Editing a minibinder against ribosomal RNA small subunit methyltransferase G

The target was ribosomal RNA small subunit methyltransferase G from Balneolaceae.

Target sequence: MFHVKHSIDYLDFSPESVAETKKLFKDNESSLVEYVSKLMWWNKKINLVSRDVSRETLMRHVEHSLTIATSELYSKASSIVDSGTGGGLPGIPLAIVSSDKEMVLNDIVSKKITACKHMASVLKLKNVEGGARSVEEVQPNEGALLVSKHAFKINDLYGMIGRLPYSGVILLKGKDDVRQELEGVKGSLQIKVFDLYSGFEDPFYKGKALVEITKKK

Starting binder: MSEEKRKEIKRLKKILEILLKIIIALEEILSSMKKSGNSSEAEIKAVEDAIDATVDEELEYLDELDEVRSQ

A model of the two together, with the target as the first chain:
Amino acid sequence: MFHVKHSIDYLDFSPESVAETKKLFKDNESSLVEYVSKLMWWNKKINLVSRDVSRETLMRHVEHSLTIATSELYSKASSIVDSGTGGGLPGIPLAIVSSDKEMVLNDIVSKKITACKHMASVLKLKNVEGGARSVEEVQPNEGALLVSKHAFKINDLYGMIGRLPYSGVILLKGKDDVRQELEGVKGSLQIKVFDLYSGFEDPFYKGKALVEITKKK
Amino acid sequence: MSEEKRKEIKRLKKILEILLKIIIALEEILSSMKKSGNSSEAEIKAVEDAIDATVDEELEYLDELDEVRSQ
């Protein structure tokens, strides 16, 4: 029987990380607000997010996306793949705040990628590319970081990308989902689960985690 | 994949490329109009309506491309 041991650390999201997130939001607020306006326009054409979602709720999802930028895994990566991007979350907010990183938007639905390309162009983002394909068909640069918001179970994702040269994975997902989603994953993983509510103390973040995943050496 | 299907996919992709370029150009015009403040509300609306109609055309051709690929 194959014995795989994953390391899972449950951590608080630090006051410093909260402050960094809020600074990124504040420093880029006009572009982030413009993104949300365009996302709401597109959501009337094609269902990218919830049909009747408020601007306020979308701004919270933008802030949520920016928490990824507080990670050292993210800081070290020059190429980011956002798989299951949908309406561009987390990838477009990250592209706005990280003009020095290549941002690859990935989704299997061609209309969603079309909307994201339109929004990126209107925002004058020079660092965004997009493609409508399965995540396993993406050809990442060596050392790219994969990010995703609510799109995948961990075991399903690693079944598709496990042999690809990603430096790591960051997922925005439920805090309590992580352990059971490791069933069947080949190779040992090191996982850090940052409780976003512990730092923000905002009901929006209840149950939400920033999950960093790397291979054990 | 049949030669007929391959030619249709190529045609649809070319149309979609052109529509995207048109949408981007219209958005640049709209941005310039709003920044300058020299355009009437009616002129701005006409450009907004053109963007809206062109996006609708783009989405229809995307549906057609997806349908052809699934056959």
């Amino acid at each position: 029987m194959f014995h795989v041991k994953h390391s899972i650390d449950y951590l608080d999201f630090s006051p410093e990380s909260v402050a960094e997130t809020k600074k990124l939001f504040k420093d880029n607020e006009s572009s982030l607000v413009e993104y949300v306006s365009k996302l709401m326009w597109w959501n009337k054409k094609i269902n990218l997010v919830s049909r009747d979602v408020s601007r306020e709720t979308l701004m919270r999802h933008v802030e949520h996306s920016l928490t990824i930028a507080t990670s050292e895994l993210y800081s070290k990566a020059s190429s980011i793949v956002d798989s299951g991007t949908g309406g561009g979350l987390p990838g477009i907010p990250l592209a706005i705040v990280s003009s020095d990183k290549e941002m690859v938007l990935n989704d299997i639905v061609s209309k969603k990628i079309t909307a994201c390309k339109h929004m990126a162009s209107v925002l004058k983002l020079k660092n965004v590319e997009g493609g409508a394909r399965s995540v396993e068909e993406v050809q990442p640069n060596e050392g790219a970081l994969l990010v995703s918001k609510h799109a995948f179970k961990i075991n399903d994702l690693y079944g598709m990308i496990g042999r690809l040269p990603y430096s790591g994975v960051i997922l925005l997902k439920g805090k309590d989902d992580v352990r059971q989603e490791l069933e069947g994953v080949k190779g040992s993983l090191q996982i850090k689960v940052f409780d976003l509510y512990s730092g923000f103390e905002d009901p929006f973040y209840k149950g939400k985690a920033l999950v960093e995943i790397t291979k054990k050496k | 994949m049949s030669e007929e299907k391959r030619k249709e996919i190529k045609r649809l992709k070319k149309i979609l490329e052109i529509l995207l370029k048109i949408i981007i150009a219209l958005e640049e015009i709209l941005s310039s109009m709003k920044k300058s403040g020299n355009s009437s509300e009616a002129e701005i609306k006409a450009v907004e309506d053109a963007i809206d109609a062109t996006v609708d055309e783009e989405l229809e051709y995307l549906d057609e491309l997806d349908e052809v690929r699934s056959q």

All structures and binding changes described here were computed, with nothing measured in the lab.

The first mutant changed the binder's Val55 to Asp and Asp63 to Tyr, both on its second helix. Val55 had rested against the target's Trp41, Trp42 and Lys45, while Asp63 formed a salt bridge with target Lys111. Predicted affinity was far lower. The binder adopted a different pose, with Asp55 paired to target Lys112 and Tyr63 against Ser50. A charge probably suited the tryptophan patch poorly, though losing the Lys111 bridge may also have mattered.

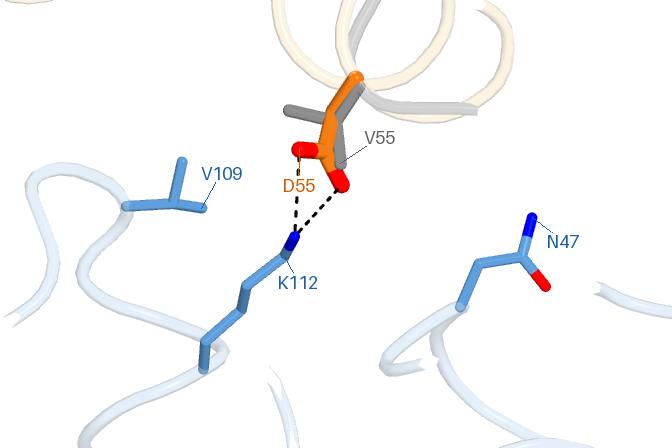
Val55 to Asp near target Asn47, Val109 and Lys112, with the old binder laid onto the new pose, the old side chain gray, the new one orange and target residues blue. Dashes in these pictures mark polar contacts in a single prediction; some don't hold up in repeat predictions, and the text doesn't count them.

With the starting design still the baseline, the next edits were Ile24 to Gln and Glu27 to Leu, on the first helix. Ile24 had touched target Ser121, and Glu27 had bridged to Lys38 while lying against Val122. The predicted effect was strongly negative. Gln24 only grazed Ser121, and Leu27 kept Val122 but could not pair with the lysine. Either loss could have been responsible.

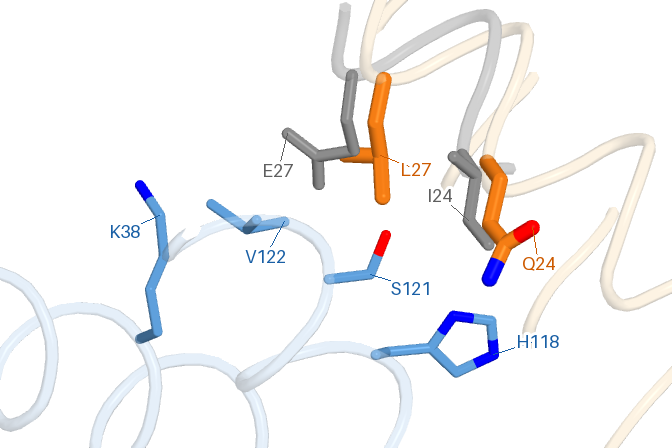
Ile24 to Gln and Glu27 to Leu, with target Lys38, His118, Ser121 and Val122.

Another mutant combined Asp52 to Ser, Val55 to Ala and Ser70 to Ala. Asp52 had a salt bridge to target Lys45, Val55 sat on the tryptophan patch, and Ser70 had no lasting contact. Predicted affinity was essentially unchanged, and the baseline stayed. Ser52 hydrogen-bonded to Lys45, Ala55 kept valine's partners, and Ala70 remained uninvolved. A smaller nonpolar group apparently sufficed at 55.

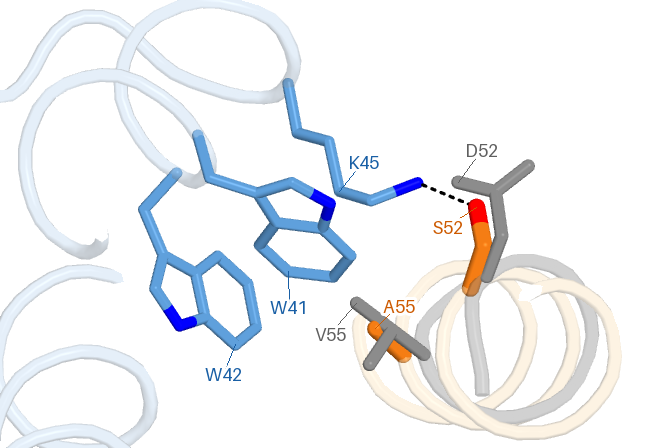
Asp52 to Ser and Val55 to Ala, with target Trp41, Trp42 and Lys45.

Asp52 to Ser was then paired with Ile24 to Met, replacing the residues that met target Lys45 and Ser121, respectively. Predicted affinity was higher, and both edits entered the baseline. Met24 reached target His118 as well as Ser121, and Ser52 held Lys45 through hydrogen bonds, including one involving the backbone. Methionine's longer, flexible chain plausibly fitted the target helix better, although it was never tested alone.

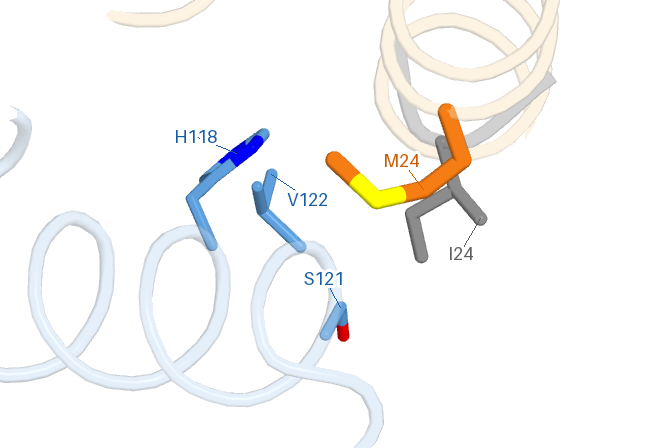
Ile24 to Met, with target His118, Ser121 and Val122.

Next came Glu27 to Leu with Asp66 to Gly. Glu27 had engaged target Lys38 and Val122, and Asp66 had hydrogen-bonded to Ser110. Predicted affinity fell steeply, and the binder could no longer be placed reliably. Removing polar contacts from widely separated parts of the interface may explain this, and glycine also tends to destabilize helices.

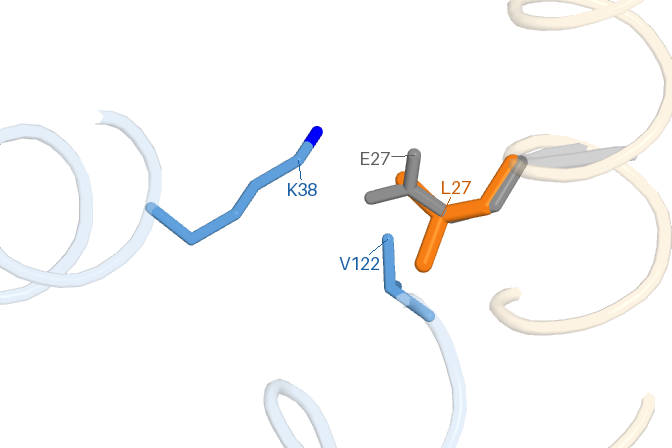
Glu27 to Leu, laid onto the earlier design's pose, with target Lys38 and Val122.

The following mutant carried Asp56 to Glu and Leu59 to Val. Asp56 had paired with target Lys45, while Leu59 lay against Trp42 and Lys111. The predicted effect was heavily negative, with no dependable pose. Both edits preserved the chemical class but altered reach, so glutamate may have overshot its lysine, or valine fallen short of its partners.

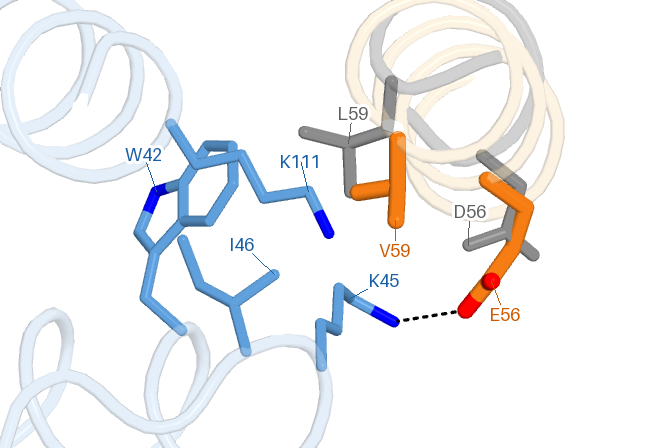
Asp56 to Glu and Leu59 to Val, with target Trp42, Lys45, Ile46 and Lys111.

Val55 to Ser was tried alongside Leu62 to Ile. In the baseline, Val55 touched target Trp41 and Trp42, and Leu62 touched Ser110 and Lys111. Predicted affinity came out much lower. Ile62 kept the same partners, whereas Ser55 met Trp41 and Lys45 but missed Trp42. Since alanine had been tolerated at 55, polarity seemed a likelier problem than size, though isoleucine's branching could have contributed.

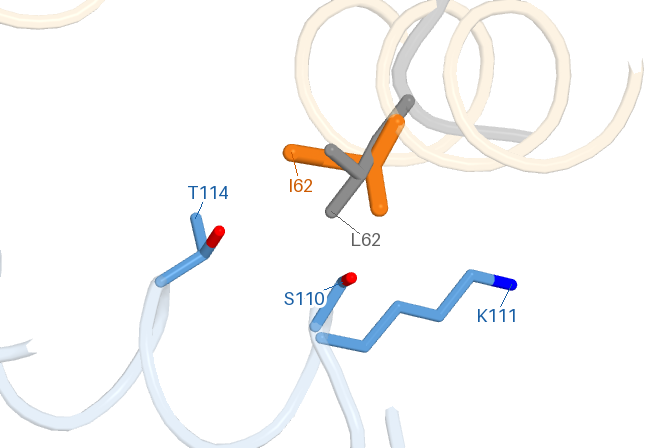
Leu62 to Ile, with target Ser110, Lys111 and Thr114.

Leu20 to Phe, Ile23 to Leu and Ser36 to Asp all fell on the first helix. Leu20 and Ile23 had both leaned on target His118, while Ser36 had no regular partner. The predicted effect was positive, and all three edits were carried forward. Phe20 spanned target Lys117 and His118, Leu23 stayed on His118, and Asp36 made no stable contact. A broad ring could plausibly cover both the histidine and the lysine's hydrocarbon stem, but its share of the gain was not isolated.

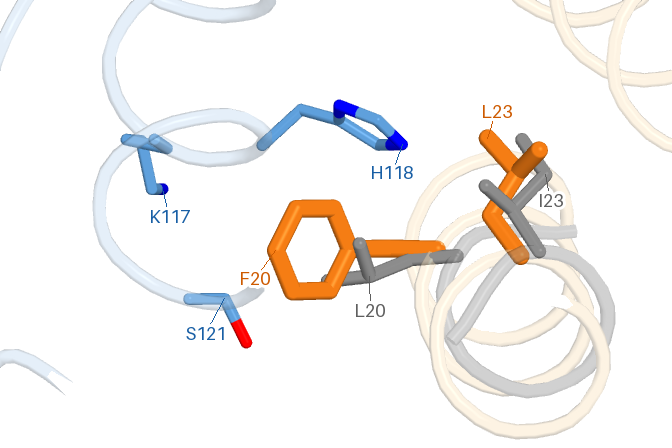
Leu20 to Phe and Ile23 to Leu, with target Lys117, His118 and Ser121.

On this baseline, Ser52 to Leu was combined with Leu62 to Ala. Ser52 had hydrogen-bonded to target Lys45, and Leu62 had contacted Lys111 and Thr114. Predicted affinity was lower. Leu52 turned to Trp41, Ala62 touched Ser110 and Lys111 but not Thr114, and the binder's Phe20 lost target His118. The new packing apparently did not repay those losses.

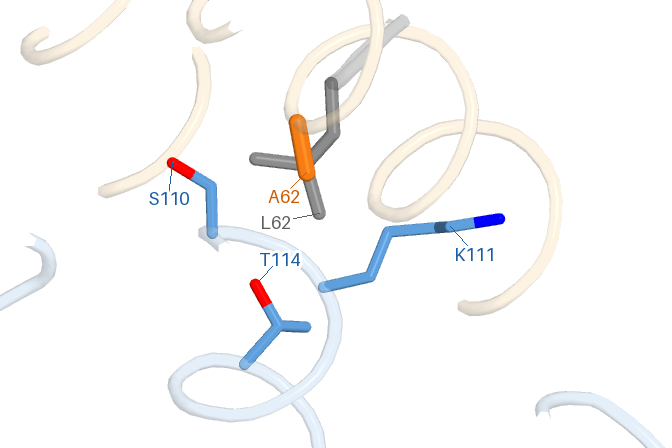
Leu62 to Ala, with target Ser110, Lys111 and Thr114.

Glu27 to Leu appeared again, now with Leu59 to Ala. Glu27 had met target Lys38 and Val122, and Leu59 had nestled against Ile46 and Lys111. The predicted effect was severely negative, and no trustworthy pose emerged. Alanine may have left a gap at 59, but Leu27 had also featured in earlier large drops, so the cause remained ambiguous.

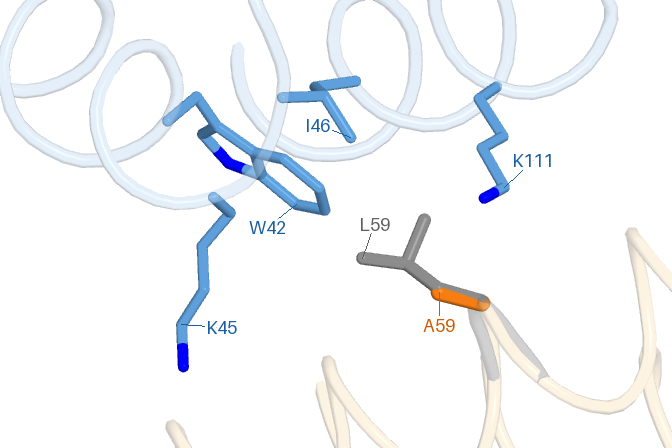
Leu59 to Ala, laid onto the earlier design's pose, with target Trp42, Lys45, Ile46 and Lys111.

Another mutant took Leu59 to Phe and Glu28 to Leu. Leu59 had the same Ile46 and Lys111 contacts, and Glu28 had a salt bridge to target Lys124. Predicted affinity held about level, and neither edit was kept. Phe59 added target Trp42 and Lys45, while Leu28 found no consistent partner. Extra packing may have offset the lost bridge, or neither change mattered much.

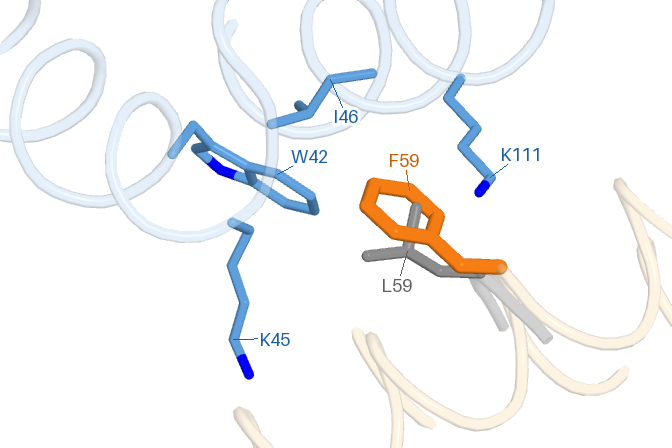
Leu59 to Phe, with target Trp42, Lys45, Ile46 and Lys111.

Phe20 to Thr, Met24 to His and Asp66 to Ser came together. Phe20 had covered target Lys117 and His118, Met24 had stretched across His118, Ser121 and Val122, and Asp66 had bonded to Ser110. The predicted effect was negative. Thr20 and Ser66 lost steady contact, and His24 merely brushed Ser121. The replacements probably lacked the reach or shape to meet those surfaces.

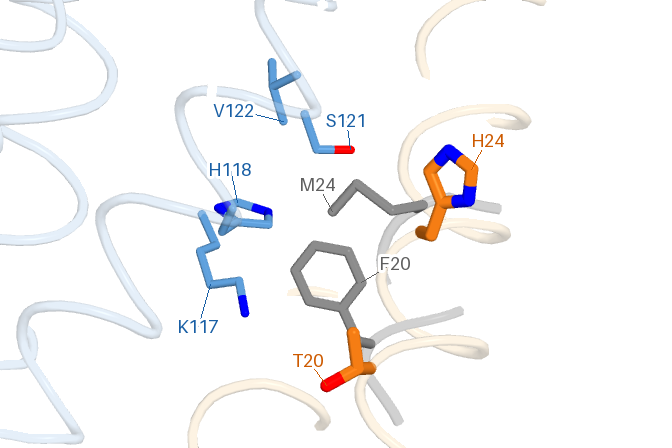
Phe20 to Thr and Met24 to His, with target Lys117, His118, Ser121 and Val122.

The next pair was Leu59 to Ile and Leu62 to Asp. Leu59 had touched target Ile46 and Lys111, and Leu62 had touched Lys111 and Thr114. Predicted affinity rose, making this the baseline. Ile59 settled against Trp42 and Ile46, while Asp62 lay against Ser110 and Lys111 and hydrogen-bonded to Thr114. The binder's Asp66 gained a bond to the target's Ser110 backbone, although binder Glu27 lost its bridge to target Lys38. Hydroxyl groups and a nearby positive charge likely made this patch a good home for aspartate.

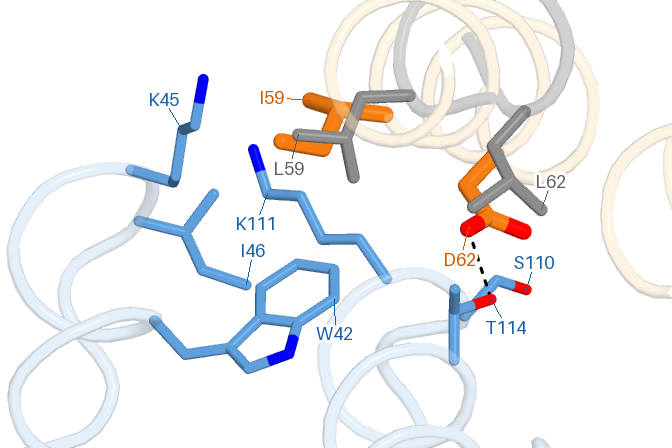
Leu59 to Ile and Leu62 to Asp, with target Trp42, Lys45, Ile46, Ser110, Lys111 and Thr114.

Ser52 to Asp and Asp62 to Leu then restored two starting residues. Ser52 had been hydrogen-bonded to target Lys45, and Asp62 to Thr114. Predicted affinity dropped. Asp52 regained its salt bridge, but Leu62 offered only packing, and the binder's Asp66 lost its bond to the target's Ser110 backbone. This supported Ser52 and Asp62 as a pair without separating their contributions.

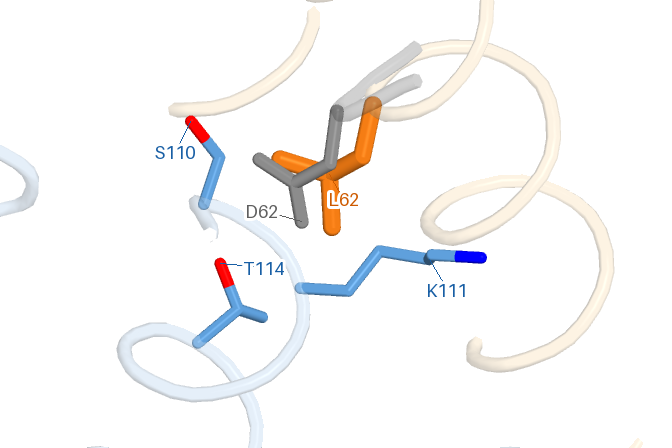
Asp62 to Leu, with target Ser110, Lys111 and Thr114.

Leu23 to Glu was tested with Arg69 to Lys. Leu23 had rested on target His118, and Arg69 had hydrogen-bonded to Ser110. The result was a large fall in predicted affinity. Glu23 kept His118 and added a hydrogen bond to it, while Lys69 switched to the backbone of target Ala132. Partly burying a charge at 23, or giving up arginine's hold on Ser110, may have outweighed the new bonds.

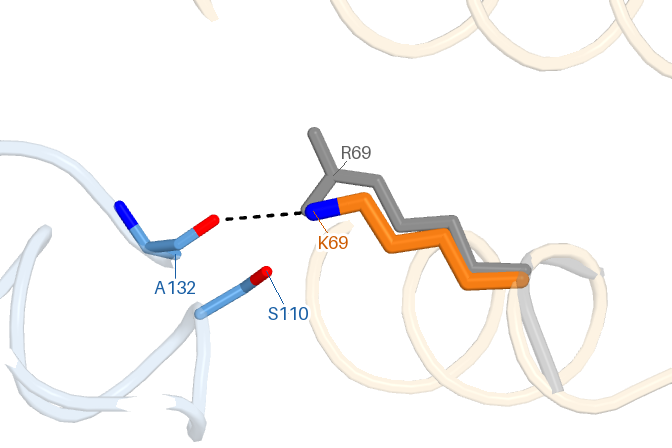
Arg69 to Lys, with target Ser110 and Ala132.

A further mutant changed Phe20 to Arg and Glu27 to Thr. Phe20 had lain over target Lys117 and His118, while Glu27 now hydrogen-bonded to His118 and packed against it and Val122. The predicted effect was sharply negative. Thr27 preserved those contacts, but Arg20 swung toward target Ser110 and Thr114, and the binder's Met24, Ile59 and Asp62 all lost some packing. Replacing the ring with a positive charge on this lysine-rich face may have unsettled both binder helices.

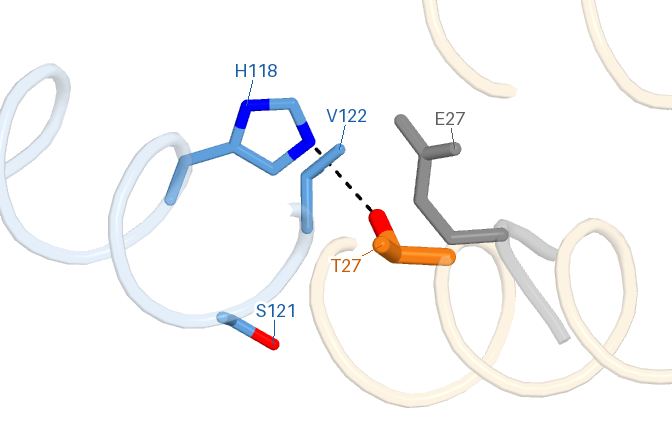
Glu27 to Thr, with target His118, Ser121 and Val122.

Leu23 to Phe was combined with Val55 to Thr. Leu23 had touched target His118, and Val55 had touched Trp41, Trp42 and Lys45. Predicted affinity was markedly lower. Thr55 retained its neighbors and added a hydrogen bond to Lys45, while Phe23 extended to Val122. However, the binder's Met24 lost target His118 and Ser121, and binder Glu27 lost its bond to His118. The ring may have crowded them out, and a hydroxyl may again have suited the tryptophans poorly.

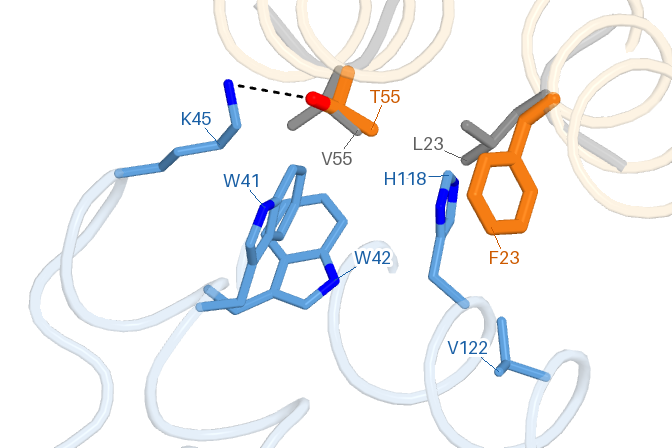
Leu23 to Phe and Val55 to Thr, with target Trp41, Trp42, Lys45, His118 and Val122.

The best design overall carried Leu20 to Phe, Ile23 to Leu, Ile24 to Met, Ser36 to Asp, Asp52 to Ser, Leu59 to Ile and Leu62 to Asp. Its interface was modelled with confidence, and its predicted affinity was far higher than the starting design's.

Final binder: MSEEKRKEIKRLKKILEILFKILMALEEILSSMKKDGNSSEAEIKAVEDAISATVDEEIEYDDELDEVRSQ

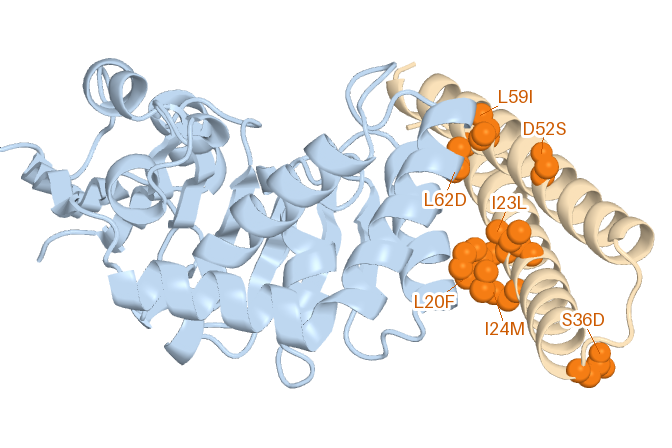
The final complex, with the target pale blue, the binder pale orange and side chains that differ from the start as orange spheres.

Because edits always came in groups, preferences at single positions remain inferences. On the binder's first helix, the predictions favored nonpolar cover around target His118: an aromatic ring at 20, leucine at 23 and methionine at 24. They also favored keeping Glu27, which ended up against target His118 and Val122.

On the second helix, they favored a small nonpolar residue at 55 against target Trp41 and Trp42, and a larger one, such as isoleucine, at 59 against Trp42 and Ile46. Polar partners flanked this core, with binder Ser52 and Asp56 meeting target Lys45, and binder Asp62, Asp63, Asp66 and Arg69 engaging the patch formed by target Ser110, Lys111 and Thr114.

The predictions argued against polar side chains at binder positions 20 and 55, a charge or bulky ring at 23, replacing Glu27, and shrinking 59 or 66. New hydrogen bonds alone did not guarantee higher predicted affinity, and the favored designs kept both helices seated together.